# Fitting a minibinder to NrdR

A methionine, flanked by leucines and an isoleucine, marks a greasy helical surface on our target, the transcriptional repressor NrdR of Staphylococcus aureus. A 65-residue minibinder lays two helices against it. All structures and binding effects here are inferred by computation rather than observed.

The target: MKCPKCNSTQSKVVDSRHADELNAIRRRRECENCGTRFTTFEHIEVSQLIVVKKDGTREQFSREKILNGLVRSCEKRPVRYQQLEDITNKVEWQLRDEGHTEVSSRDIGEHVMNLLMHVDQVSYVRFASVYKEFKDVDQLLASMQGILSENKRSDA

The starting binder: GDDEEEEEFIAALREIVAKIQYLIYRKKRAKDDEERAELQAEIERNLERAKEILNNYFRKKFGDQ

Modelled complex:
């Protein structure tokens, strides 16, 4: 760890605190060469996860993008925001647990759909329609019937 | 407007669901393997059309990511 002022690698820790909101240990350090005090954060190492999109472009994995997509798919549906956060967390965990450094947007979509189908059928259809991924006839028919039953001739 | 597009979507969806259900019913009552195969092919064509209806509407509404 190099001092930001003089580049000495000799520093001592003068304070340590748990930074719960960052899931990190915050340390106050003092350079033994010049006395400069500085703050460091110690994090659990998390592997970089790259998303390869359908057009071949690459971007870093973003849980916010997944969560925002879920919010849009579940618009006006009886699905709690916490349920969407739970899906997002599970997808991230599943992808990272597989140990790959790269994943396709299709892989992400499949993980989302597998969880979402057990939460809300209409939301699942909305999400699956964007990804053009329907697994079988019975599932597709049931999803369409669910949409119709909610929009049947009611003006409200 | 949005209301007109939703009404058109619901009408198209209702129509395709009813057609698929009718074809499934007819397939169960098919008299021979040739009729059964023809009805199965018709079911599959209508399922693909149903997917197009869904994809077109929800892509318009929510877009691609």
């Amino acid at each position: 760890m190099k001092c930001p002022k003089c580049n000495s690698t000799q520093s001592k820790v003068v304070d340590s605190r748990h930074a719960d909101e960052l899931n990190a240990i915050r340390r106050r350090r003092e350079c033994e060469n010049c006395g400069t005090r500085f703050t460091t954060f110690e994090h659990i190492e998390v592997s970089q996860l790259i998303v390869v999109k359908k057009d071949g472009t690459r971007e870093q994995f973003s849980r916010e993008k997944i969560l925002n997509g879920l919010v849009r798919s579940c618009e006006k549906r009886p699905v709690r925001y916490q349920q969407l956060e739970d899906i997002t967390n599970k997808v991230e965990w599943q992808l990272r647990d597989e140990g790959h450094t790269e994943v396709s947007s299709r892989d992400i979509g499949e993980h989302v759909m597998n969880l979402l189908m057990h939460v809300d059928q209409v939301s699942y259809v909305r999400f699956a329609s964007v990804y053009k991924e329907f697994k079988d006839v019975d599932q597709l028919l049931a999803s369409m019937q669910g949409i119709l039953s909610e929009n049947k001739r009611s003006d409200a | 407007g949005d209301d007109e597009e939703e009404e058109e979507f619901i009408a198209a969806l209702r129509e395709i669901v009813a057609k698929i259900q009718y074809l499934i019913y007819r397939k169960k009552r098919a008299k021979d393997d040739e009729e059964r195969a023809e009805l199965q092919a018709e079911i599959e064509r209508n399922l693909e059309r149903a997917k197009e209806i869904l994809n077109n509407y929800f892509r318009k509404k929510f877009g691609d990511q």

Each variant makes several swaps in the template, the best design so far. Swaps always refer to the binder, while three-letter names refer to NrdR unless marked as the binder's.

## 1. I10Y, Q21R, K51N, F58Y

On the binder's first helix, position 10 touches Leu148 and Asn151, and 21 touches Leu141. On its second, 51 meets Phe134 and Leu140, and 58 meets Arg126 and Ile147. Does this variant retain, exceed or fall short of the template's binding?

It is predicted to fall short. The binder cannot be placed reliably, so contacts offer no explanation.

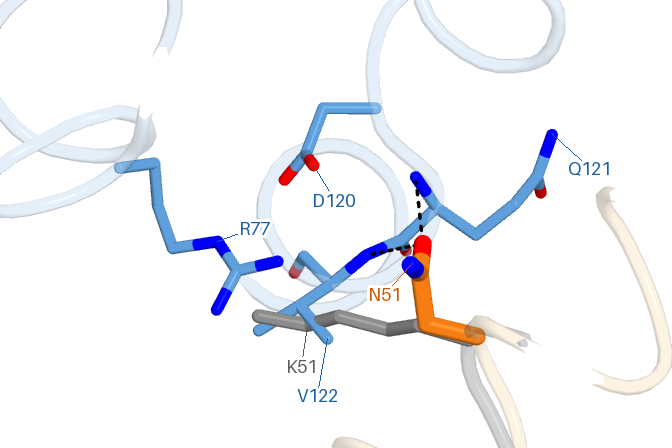
K51N near target Arg77, Asp120 and Val122, with the old binder overlaid on the new pose (old side chain gray, new orange, target blue). Here and below, any dashes link polar atoms that lie close in one sampled model; the text follows the consensus of the predictions, so the two can differ.

## 2. I10Y, L54M, F58Y, D64L

The same two tyrosines join swaps at 54, which rests against Val125 and Met144, and 64, a tail position without a steady partner. Keep, cut or indifferent?

Cut; predicted binding worsens. The pose is uncertain, and no single swap can be blamed.

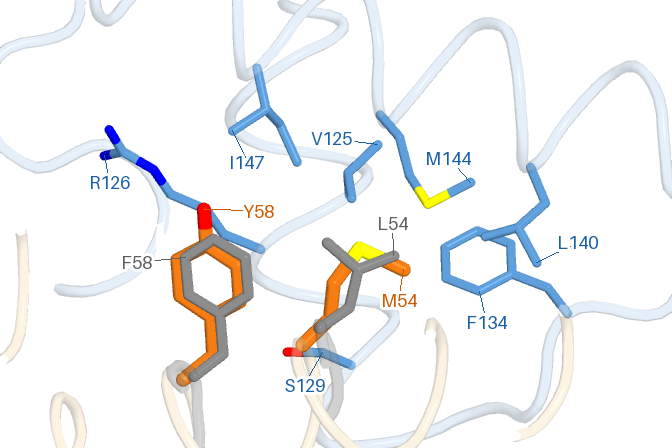
L54M and F58Y among target Val125, Arg126, Met144 and Ile147.

## 3. I10A, N55Q, G63W

Position 10 shrinks beside Leu148, 55 lengthens beside Ser129, and a glycine grazing Val130 becomes tryptophan. Should affinity increase?

No, a decrease is expected. No dependable pose emerges, though lost hydrophobic surface or a stiffer tail might contribute.

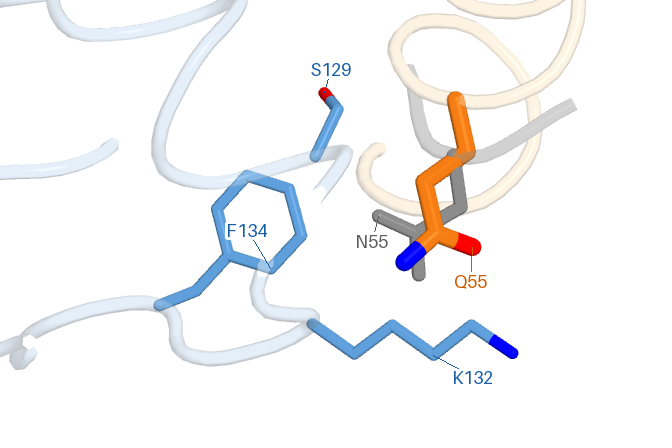
N55Q beside target Ser129, Lys132 and Phe134.

## 4. F9Y, A50T, F58S, G63M

Positions 9 and 63 brush Ile147 and Val130 respectively, 50 touches Met144, and the ring at 58 lies against Arg126 and Ile147. What would you anticipate?

A decline in modelled binding. Losing that ring is a plausible cause, but the placement is too uncertain to tell.

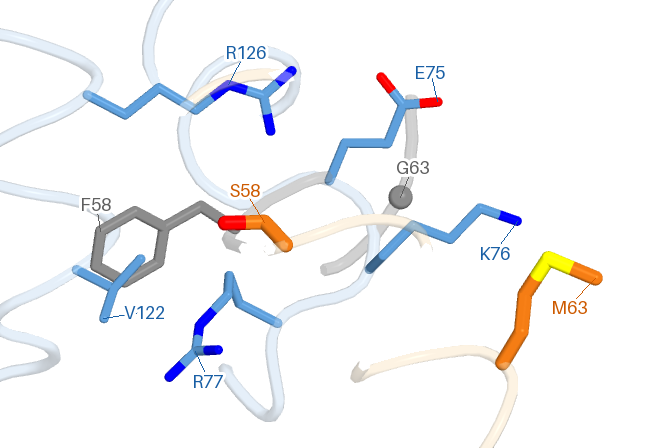
F58S and G63M near target Glu75, Lys76 and Arg126, with the old binder overlaid.

## 5. V17A, L54M, F62A, D64L

Alanines replace the valine against Met144 and Leu148 and the phenylalanine against Arg126, while L54M and D64L return. Is the complex more or less stable?

Less stable, by prediction, with no clear pose. Trimming two contacting side chains may leave too little surface to bury.

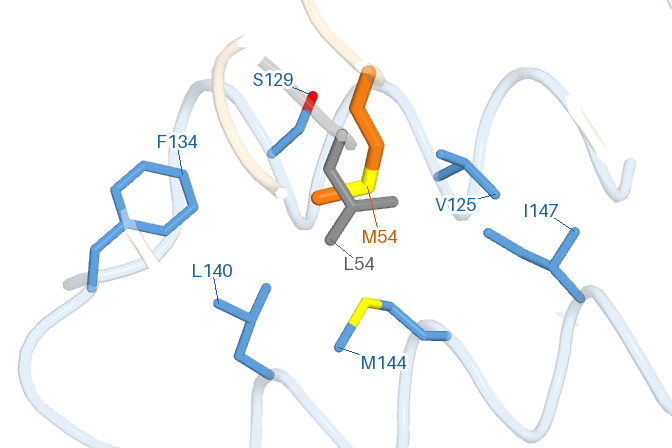
L54M among target Val125, Phe134 and Met144.

## 6. I10L, V17K, Q21R

These first-helix positions together cover Leu141, Met144, Leu148 and Asn151. Can you order this variant without worrying about losing binding?

Yes, predicted binding holds steady. Lacking a trustworthy pose, we cannot say how the two positive charges are accommodated. The template stays.

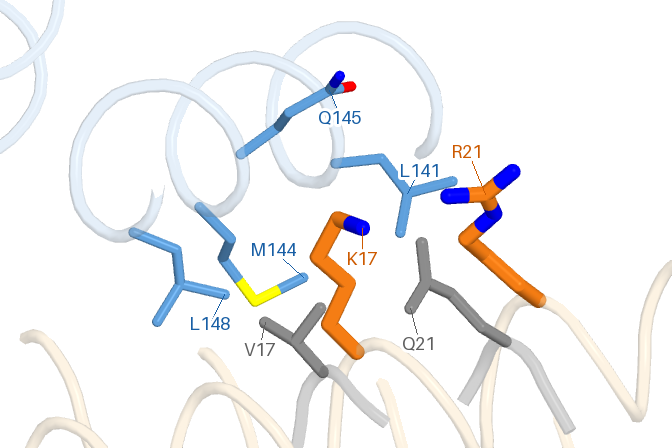
V17K and Q21R facing target Leu141, Met144, Gln145 and Leu148.

## 7. I10L, L13I, F58W, Q65F

Positions 10 and 13 share Leu148, 13 and 58 share Ile147, and 65 skims Val130. Does binding match, exceed or trail the template's?

It is predicted to match, so the template stays. The binder shifts, and its new terminal phenylalanine nestles against Ile66, Ile108, Phe127 and Tyr131, with a backbone hydrogen bond to Lys53. Positions 13 and 58 both lose Ile147, so gains and losses may cancel.

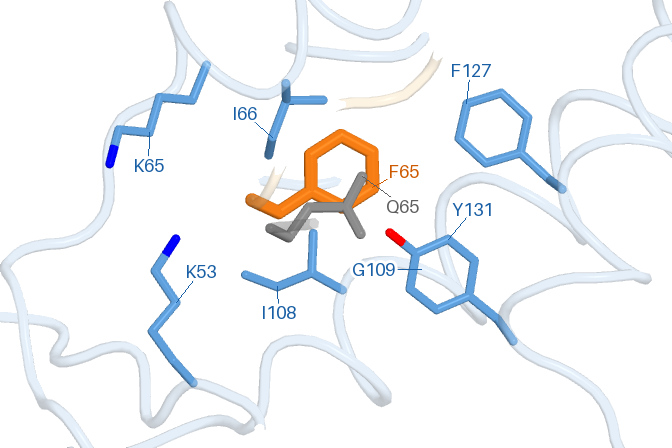
Q65F among target Lys53, Ile66, Phe127 and Tyr131, with the old binder overlaid.

## 8. L13S, L47M, N55S, F58D

Position 13 lies against Met144, Ile147 and Leu148, 47 against Val137, 55 against Ser129, and 58 against Arg126 and Ile147. Would you keep these swaps, cut them or shrug?

Cut them; computed binding weakens. The pose is unresolved, but replacing two large hydrophobic groups with small polar ones probably costs packing.

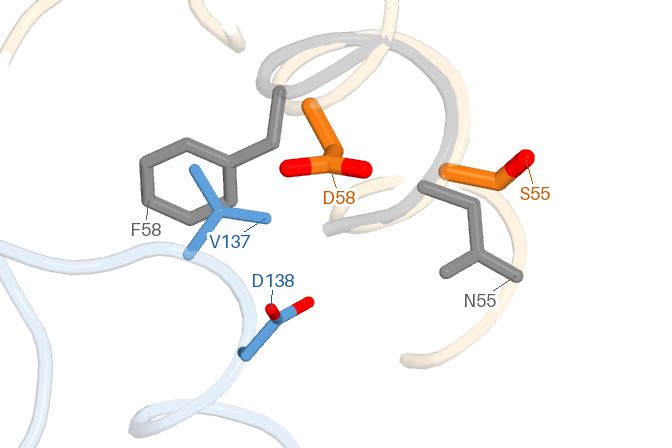
F58D and N55S with target Val137 and Asp138, with the old binder overlaid.

## 9. Q21R, K51N, N55H, F58Y

In the template, 21 touches Leu141, 51 touches Phe134 and Leu140, 55 touches Ser129, and 58 touches Arg126 and Ile147. Is affinity expected to rise?

Yes, a large increase is expected, and this becomes the template. The binder's His55 hydrogen-bonds to the backbone of Ser129 and Val130, while its Asn51 bonds to the backbone of Phe134 and leans on Glu133. Positions 21 and 58 keep Leu141 and Arg126.

Backbone groups where a helix gives way to a loop often have hydrogen-bonding capacity to spare, which may explain the gain. Variant 1 shares three of these swaps, pointing toward N55H, but it also carries I10Y, so the histidine is not isolated.

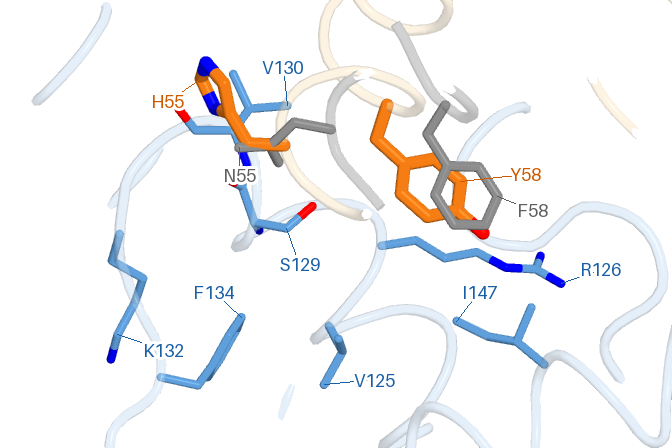
F58Y and N55H beside target Arg126, Ser129 and Val130.

## 10. I10Y, V17D, L54M, D64L

Position 10 meets Leu148 and Asn151, and 17 now meets Leu141 and Met144. Position 54 only grazes Met144 and its surroundings, as 64 does Lys53. What outcome do you anticipate?

A predicted decline. The new methionine reaches Phe134 and the leucine reaches Phe127 and Tyr131, but the aspartate sits against Met144 and Leu148, where shielding a charge from water may be costly. The binder's Glu6 also loses its salt bridge to Lys76.

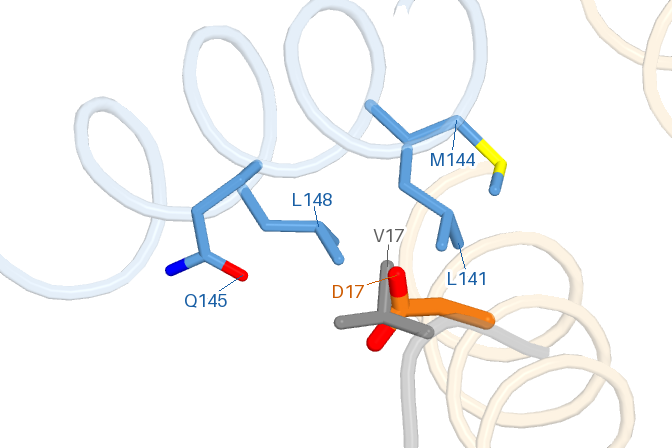
V17D facing target Leu141, Met144 and Leu148.

## 11. V17K, L47V, Y58F, Q65H

Position 17 contacts Leu141 and Met144, 47 spans Lys135, Val137 and Leu140, 58 meets Arg126, and 65 meets Arg72. Does the complex gain or lose stability?

It loses stability in the model. The lysine hydrogen-bonds to Gln145 but leaves Leu141, the valine keeps only Leu140, and the histidine makes glancing contacts. Looser packing may outweigh the new bond.

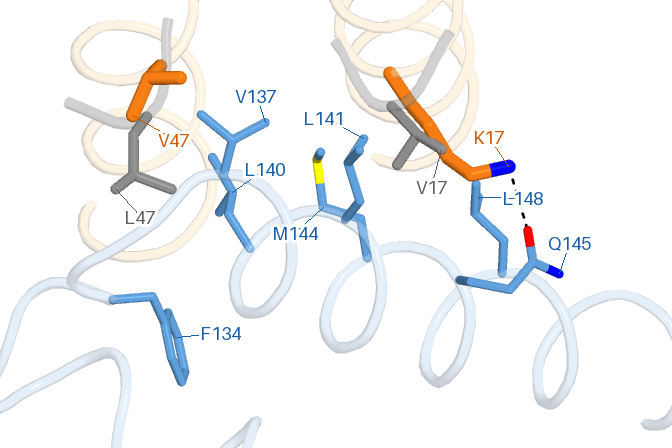
V17K and L47V near target Val137, Leu140, Met144 and Gln145.

## 12. N51Q, H55Q, N56D, Y58F

Positions 51 and 55 bond to the target's backbone, 56 has no steady partner, and 58 rests on Arg126. Could you order this without risking binding?

No, predicted binding drops sharply, and no reliable pose remains. Glutamine can form hydrogen bonds too, so reach and geometry may be the trouble, although the other two swaps could contribute.

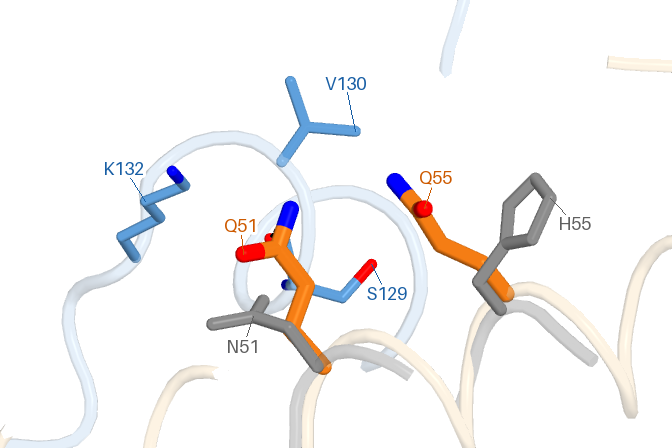
N51Q and H55Q near target Ser129, Val130 and Lys132, with the old binder overlaid.

## 13. I10Y, L54M, D64L

Position 10 lies against Leu148 and Asn151, while 54 and 64 touch the target only lightly. Is the template's binding retained, exceeded or reduced?

Retained, by prediction, and the template stays. The tyrosine keeps both partners, the methionine settles against Ser129, Phe134 and Met144, and the leucine finds Phe127, Val130 and Tyr131. Variant 10 differs only by V17D, which implicates the aspartate in that decline.

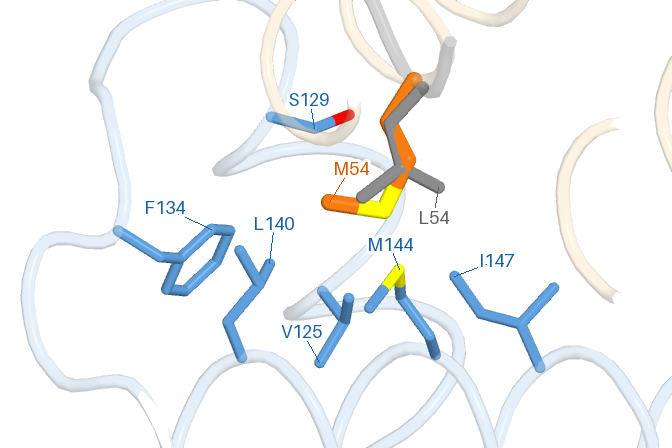
L54M among target Ser129, Phe134 and Met144.

## 14. I10Y, E48S, D64L

The swaps beside Leu148 and Lys53 return with one at 48, which has no lasting target contact. What is your call: keep, cut or indifferent?

Keep; predicted binding improves, making this the template. The tyrosine moves onto Ile147, the leucine covers Val130, and the serine finds no partner. A hydrophobic tail plausibly suits Val130, but variant 13 has that too. The advantage presumably comes from E48S or from keeping leucine at 54, and the contacts do not settle which.

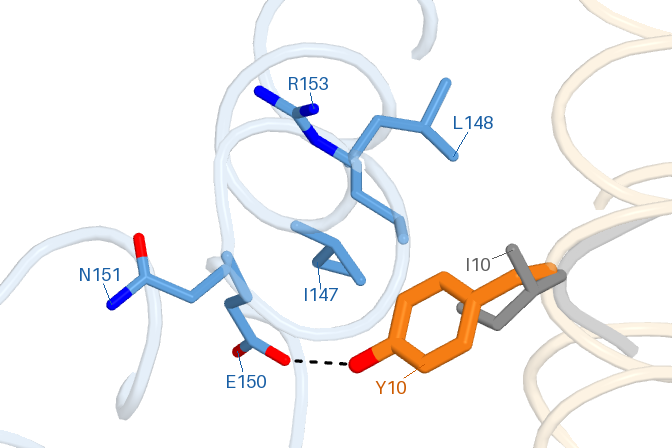
I10Y beside target Ile147, Leu148 and Asn151.

## 15. D3E, V17D, D33R, L47A

Positions 3 and 33 lack steady partners, 17 touches Leu141 and Met144, and 47 spans Lys135, Val137 and Leu140. Should affinity go up?

Yes, an increase is expected, and all four swaps are kept. The aspartate lies against Met144 and Leu148, the alanine only brushes Val137 and Leu140, and 3 and 33 remain unengaged. Position 50 gains Leu140, perhaps because a smaller neighbor lets it approach. Still, the contacts explain little, especially as V17D appears harmful in variant 10.

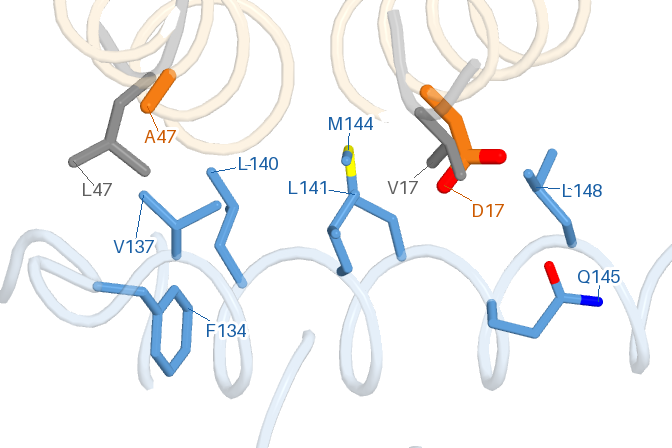
V17D and L47A near target Val137, Leu140, Met144 and Leu148.

## What NrdR wants from a binder

Variant 15 is the best overall. It is predicted to bind far better than the start, with moderate confidence in its interface.

Its sequence: GDEEEEEEFYAALREIDAKIRYLIYRKKRAKDREERAELQAEIERNASRANEILHNYYRKKFGLQ

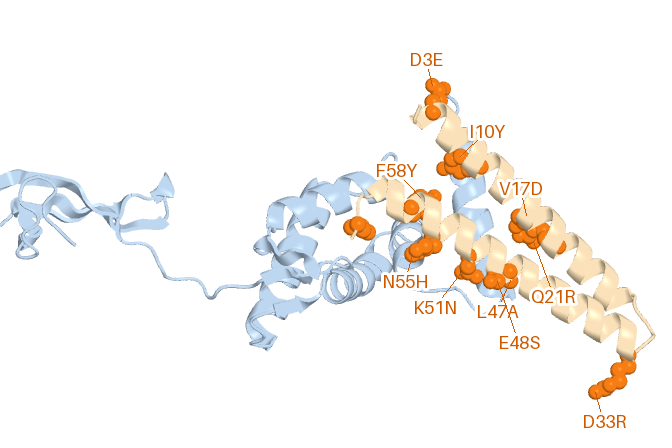
The final complex, with the target pale blue, the binder pale orange and side chains changed from the start as orange spheres.

The predictions most clearly favor asparagine at binder position 51 and histidine at 55, bonding to the backbone of Phe134, Ser129 and Val130. They arrive together with arginine at 21, against Leu141, and tyrosine at 58, against Arg126.

Around them, the favored design relies on packing: tyrosine at 10, leucine at 13 and alanine at 50 along the Met144 helix, phenylalanine at 62 beside Arg126, and leucine at 64 against Phe127, Val130 and Tyr131.

The predictions discourage glutamine at 51 or 55 and small replacements at 13, 58 or 62, although each is tested only alongside other swaps. Methionine at 54 adds contacts yet never appears in an improved variant. Aspartate at 17 seems to depend on its companions, so carry it over only with the swaps that accompany it in the best design.